# Nanobody variants against a Pyrococcus DUF3783 domain-containing protein

Target, the DUF3783 domain-containing protein: MRILAIGFSDSEVEKLRELVGDVVCIPEYCKDLVVEEIIQRDSLEGRCDWHFQRFIIIHGASSEEIKKIIKTVKTAFNNVIFAVTTPISLTWRLEELLNELIREHQYFMAMKSFKLG

Starting nanobody (both chains numbered sequentially): QVQLVESGGGLVQAGGSLRLSCGASGTLLIIDVMGWYRQASGKQRELVASISFDGGTDYADSVKGRFTISRDNAKNTVYLQMNSLKPEDTAVYYCKADLLGYDPDPDYWGQGTQVTVSS

All structures and binding outcomes here are computed predictions, and none comes from an experiment.

## 1. L28->E and G101->F

In the starting nanobody, the first reference, L28 in CDR1 lies against target W92, L97, E100, L101 and E104. The backbone of G101 in CDR3 hydrogen-bonds to target K74. The variant ranks worse and has no reliable pose. A carboxylate may suit these nonpolar and acidic neighbours poorly, or phenylalanine may crowd the glycine site.

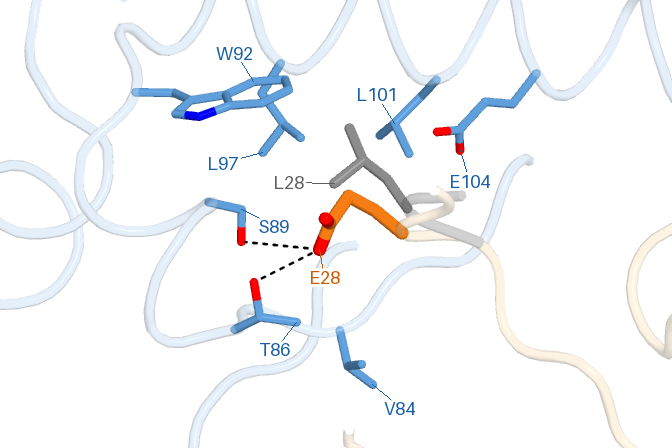
L28->E near target W92, L97, L101 and E104, with the old side chain gray, the new one orange and the target blue. Dashes in these pictures mark polar contacts in a single prediction; the text counts only contacts that most of the models share.

## 2. G26->D and Y108->D

Binder G26 in CDR1 grazes target E100 and E104, while Y108 in CDR3 rests on target F108 and M111. The pair is predicted to be tolerated, ranking about level, and the reference stays. D108 only brushes target K115, but binder D105 gains a salt bridge to that lysine, perhaps offsetting the lost packing.

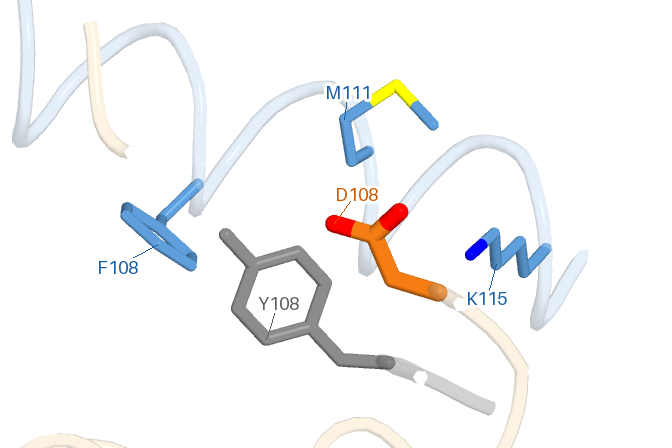
Y108->D with target F108, M111 and K115.

## 3. I30->K and F53->W

Binder I30 in CDR1 sits on target strand residues F82, A83 and V84, and F53 in CDR2 touches target S63 and I66. This variant is predicted to be damaging, with no dependable placement. Burying lysine against a nonpolar strand is probably costly, though the larger tryptophan may contribute.

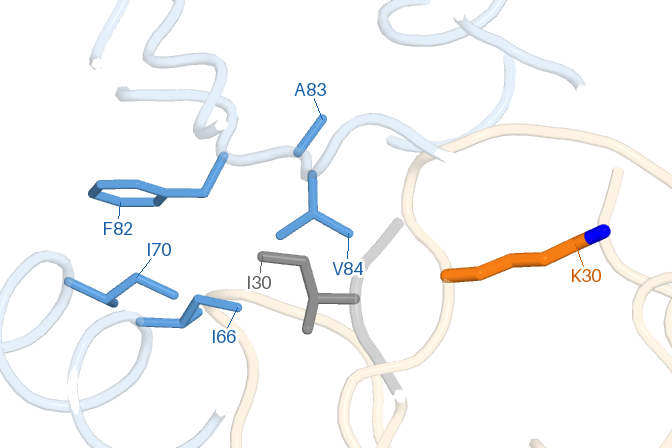
I30->K with target I66, I70, F82, A83 and V84.

## 4. L28->R and L99->Y

Binder L28 occupies the patch around target W92 and L97, and L99 in CDR3 leans on target F108. The modelled interface deteriorates, leaving the pose uncertain. Reversing the charge tried at 28 brings no rescue, although the tyrosine could also be responsible.

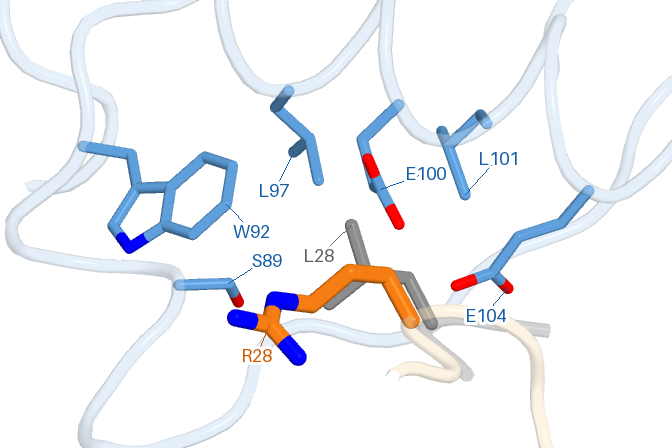
L28->R with target W92, L97, E100, L101 and E104.

## 5. G26->N and L100->E

Binder G26 hardly reaches the target, whereas L100 in CDR3 packs against target helix residues K67 and I70. The result ranks worse and yields no trustworthy complex. Since position 26 accepted aspartate, losing leucine's nonpolar cover of target I70 is the likelier cause.

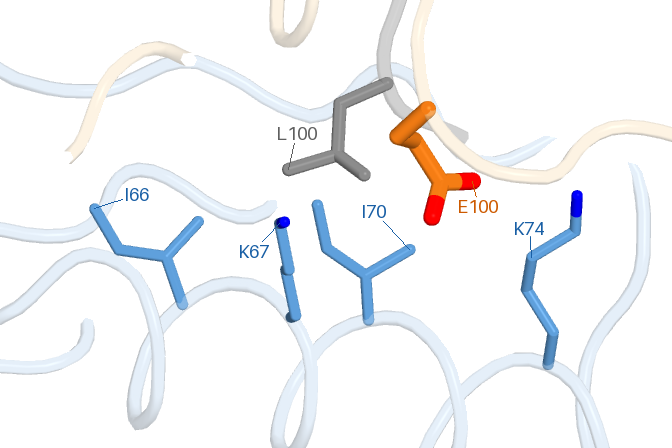
L100->E, overlaid on the earlier design's pose, with target I66, K67, I70 and K74.

## 6. D32->Y and L100->S

Binder D32 in CDR1 forms a salt bridge with target K67, which L100 also touches. Replacing both is predicted to be damaging, and no clear pose emerges. The variant removes a complementary charge and a hydrophobic side chain from the same site, and either loss could matter.

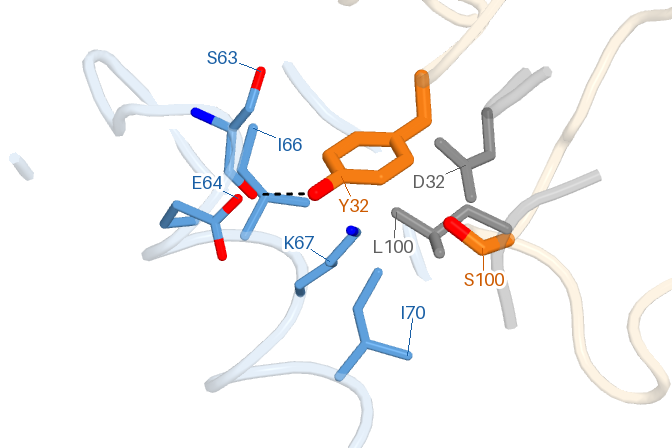
D32->Y and L100->S with target I66, K67 and I70.

## 7. T27->R and L28->K

In CDR1, both T27 and the backbone of L28 hydrogen-bond to target E104. The variant ranks worse, without a settled binding position. Nearby target glutamates apparently do not compensate for putting long, charged side chains beside target W92 and L97.

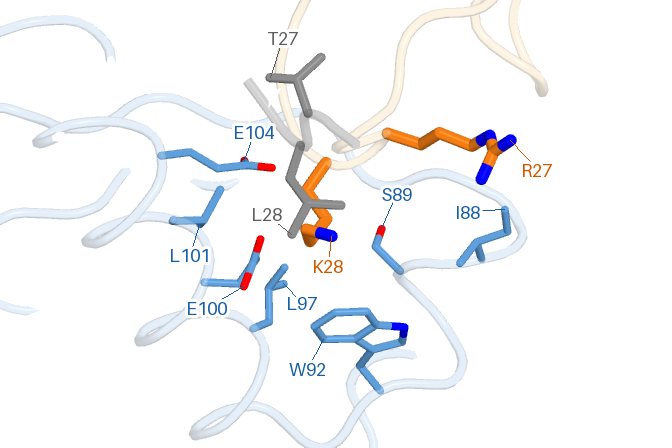
T27->R and L28->K with target W92, L97, E100 and E104.

## 8. L99->D and Y102->F

Binder L99 contacts target F108, while Y102 in CDR3 packs against and hydrogen-bonds to target H105. The modelled interface deteriorates and its geometry becomes unreliable. Aspartate beside an aromatic ring is the more drastic change and a plausible cause, but the effects are not separated.

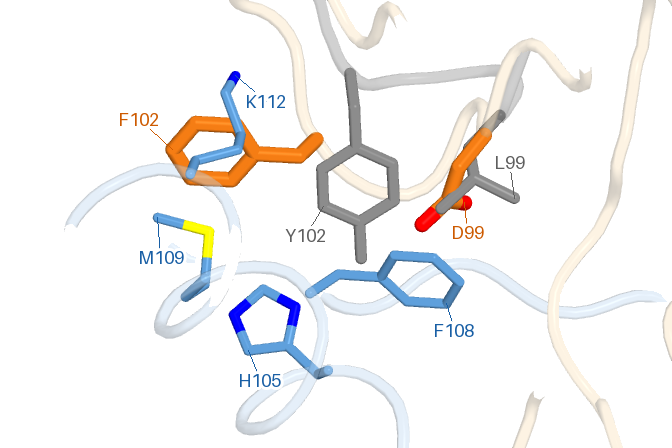
L99->D and Y102->F, overlaid on the earlier design's pose, with target H105, F108 and M109.

## 9. G101->F and D103->A

In CDR3, G101 bonds to target K74 through its backbone, and D103 skims target K112. The pair ranks worse, with no credible pose. Phenylalanine at 101 has now failed with different partners, suggesting that the loop needs glycine's small size or flexibility.

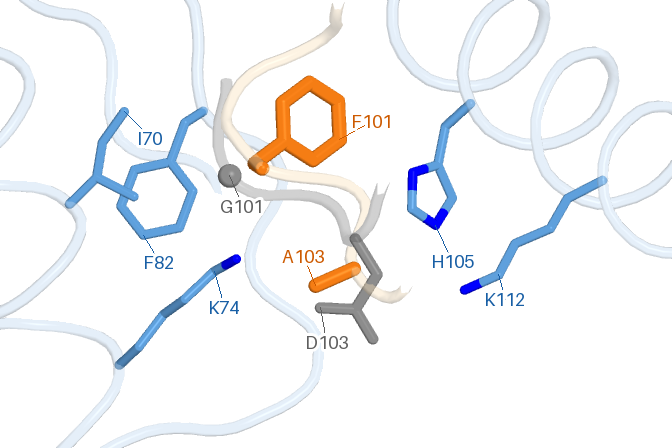
G101->F and D103->A with target K74, F82, H105 and K112.

## 10. L29->E and G101->R

Binder L29 in CDR1 packs against target E104 and F108 and makes a backbone hydrogen bond to the former, while G101 bonds to target K74. These mutations are predicted to be damaging, and the pose is unresolved. Each puts a charge near a like charge, so repulsion may add to the cost of losing leucine and glycine.

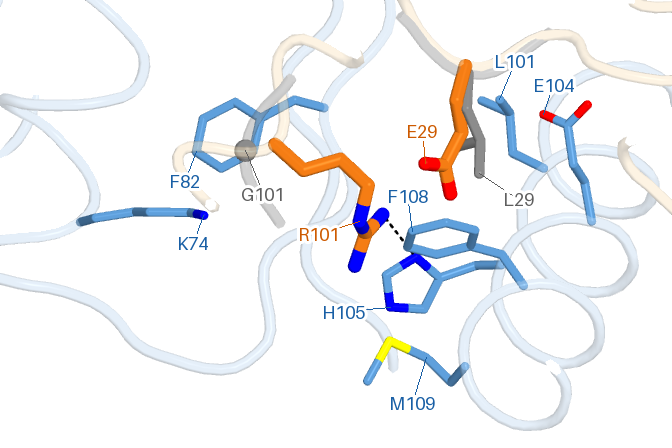
L29->E and G101->R with target K74, L101, E104 and F108.

## 11. L28->S and F53->L

Binder L28 covers target W92, L97 and L101, and F53 meets target S63 and I66. The modelled interface improves, making this the new reference. S28 hydrogen-bonds to target S89 and the backbone of V84, including a backbone-to-backbone bond. L53 stays on target S63 and adds a backbone bond to it. Binder I30 gains target I70, although T27 and L29 lose their bonds to target E104.

A small, neutral hydroxyl may let CDR1 settle against the target strand where long charged residues could not, but L53 may share the credit.

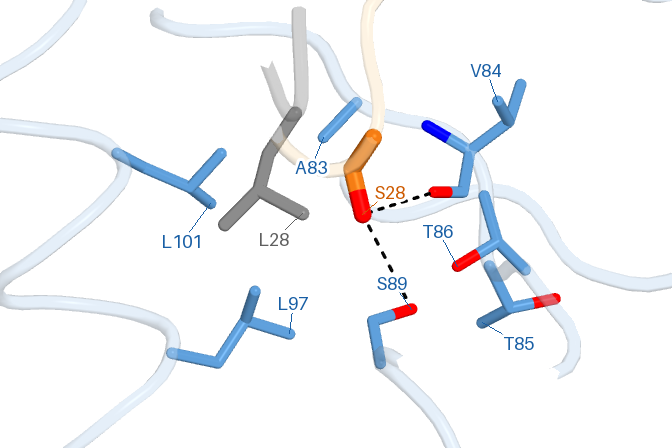
L28->S with target A83, V84, T86 and S89.

## 12. P106->I and D107->E

In CDR3, P106 rests on target F108 and D107 barely reaches target K115. This variant ranks far better and becomes the reference. The new residues keep much the same contacts, which leaves the size of the gain unexplained. Further away, binder T27 regains its bond to target E104 and L29 packs against target L101 and E104, hinting at a shift in seating.

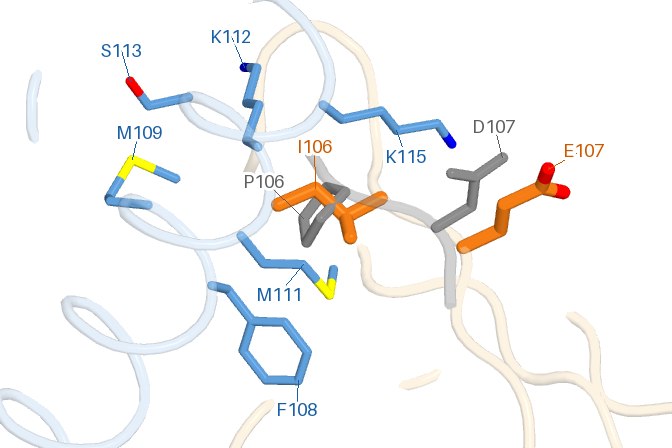
P106->I and D107->E with target F108, K112 and K115.

## 13. I106->L and Y108->V

Binder I106 and Y108 both lie against target F108. The modelled interface deteriorates sharply. Both replacements still touch that ring and L106 also reaches target K112, but binder L29 loses target L101. Altered CDR3 shape may disturb CDR1, though the contacts hardly account for so large a drop.

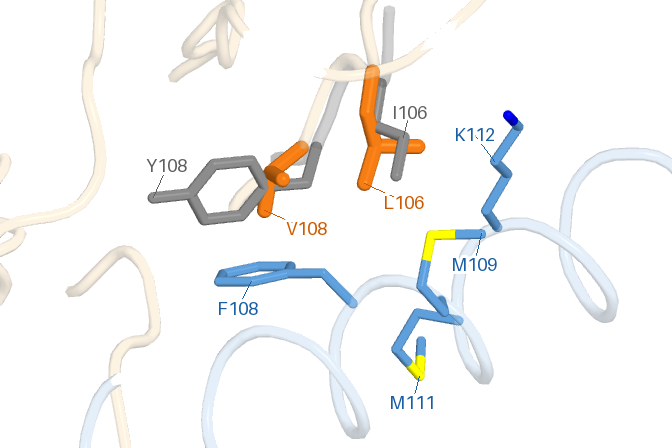
I106->L and Y108->V with target F108, M111 and K112.

## 14. Y102->F and I106->P

Binder Y102 touches target H105 and M109, hydrogen-bonding to H105 and, through its backbone, to target K74. Binder I106 sits on target F108. The pair is predicted to be advantageous and is carried forward. F102 keeps the backbone bond and packs against target H105 and F108, the restored P106 stays on that phenylalanine, and binder P104 gains target K112.

The tyrosine hydroxyl appears dispensable, pointing to L99->D as the problem in variant 8. Proline's return also suggests, without proving, that E107 mattered in variant 12.

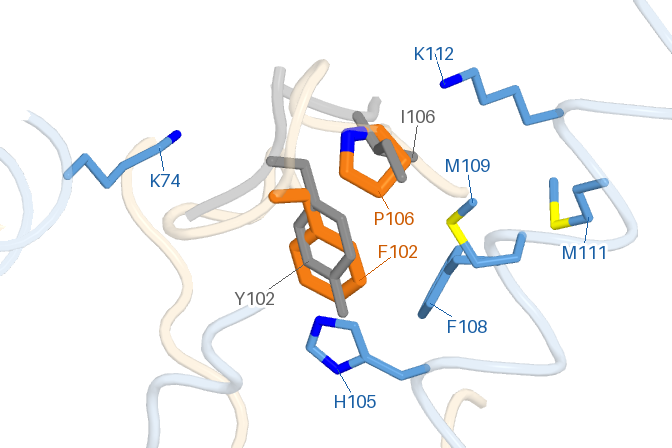
Y102->F and I106->P with target K74, H105, F108 and K112.

## 15. L99->A and D103->Y

Binder L99 presses on target F108, while D103 has only a marginal contact with target K112. The variant ranks far worse than the reference. A99 has no persistent contact, and binder framework residue V2 loses target Y107 and F108. Y103 spreads over target K74, N78, N79, V80 and F82 and bonds to the backbone of target F77. These additions seemingly cannot replace the packing around target F108, or they draw the loop out of position.

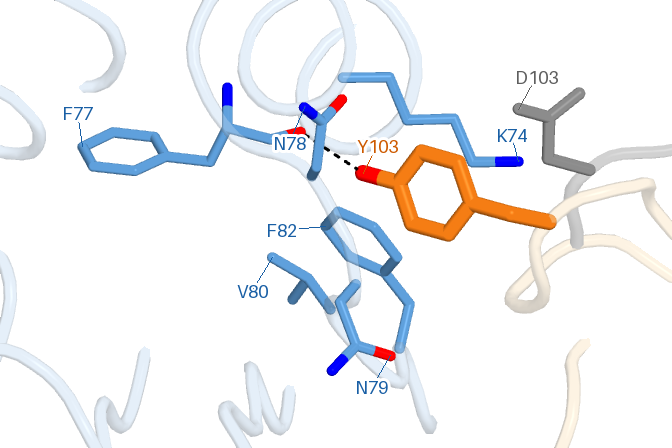
D103->Y with target K74, F77, N78, N79, V80 and F82.

## 16. L29->V and Y108->F

Binder L29 spans target L101, E104 and F108, and binder Y108 also touches that last residue. The combination is predicted to be strongly damaging. The binder's new phenylalanine keeps its contact, but V29 retains only target E104, and binder I30 loses target I70. Valine is probably too short to fill the leucine's place.

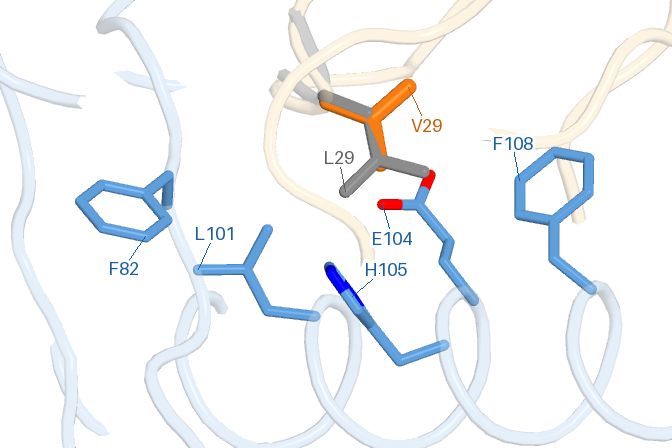
L29->V with target L101, E104 and F108.

## 17. L29->N and I30->L

Binder L29 contacts target L101, E104 and F108, while I30 nestles among target I66, I70, F82, A83 and V84. The modelled interface deteriorates greatly, and no reliable pose remains. Asparagine is a poor substitute in a largely hydrophobic site, and isoleucine's branching may matter too.

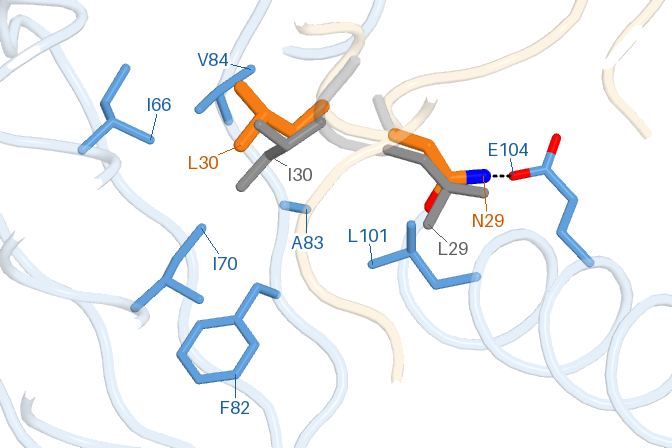
L29->N and I30->L with target I70, F82, V84, L101 and E104.

## 18. L53->D and L99->Y

Binder L53 touches target S63, and L99 touches target F108. This variant ranks far worse and is not kept. Both contacts survive and D53 hydrogen-bonds to target S63, but binder D54 loses its own bond to that serine and its salt bridge to target K67. Adjacent aspartates may disrupt CDR2, while tyrosine at 99, also present in variant 4, may fit less well than leucine.

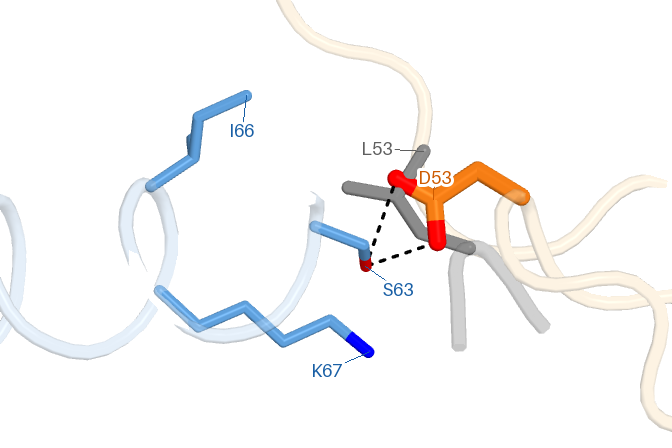
L53->D with target S63, I66 and K67.

## What this target wants

The best design is variant 14, which carries L28->S, F53->L, Y102->F and D107->E. It ranks far better than the start and has a confidently predicted interface.

Final nanobody: QVQLVESGGGLVQAGGSLRLSCGASGTSLIIDVMGWYRQASGKQRELVASISLDGGTDYADSVKGRFTISRDNAKNTVYLQMNSLKPEDTAVYYCKADLLGFDPDPEYWGQGTQVTVSS

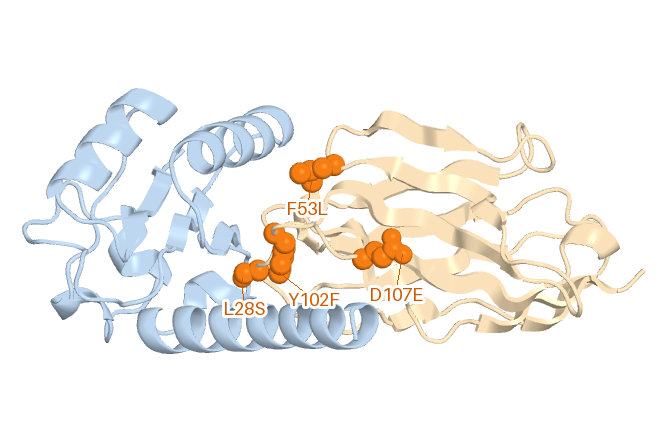
The final complex, with the target pale blue, the binder pale orange and the side chains that differ from the start as orange spheres.

The predictions favor hydrophobic side chains of the right shape on two target surfaces. Binder I30 and L100 cover the region around target I70, with I30 extending onto the F82–V84 strand. Binder V2, L29, L99, F102, P106 and Y108 gather around target F108. Every variant that replaces L29, I30, L99 or L100 ranks worse, though always alongside another mutation.

Around this packing, the models favor small hydroxyl residues: binder S28 for target V84 and S89, and T27 for target E104. Binder D32 and D54 supply the acids that pair with target K67. The best design also keeps leucine at 53, glycine at 101 and glutamate at 107, the last without a clear structural explanation.

The predictions argue against long charged residues at binder position 28, polar or shortened replacements for the packing leucines, and bulk at 101. Extra contacts at the edge do not appear to make up for losses around target F108.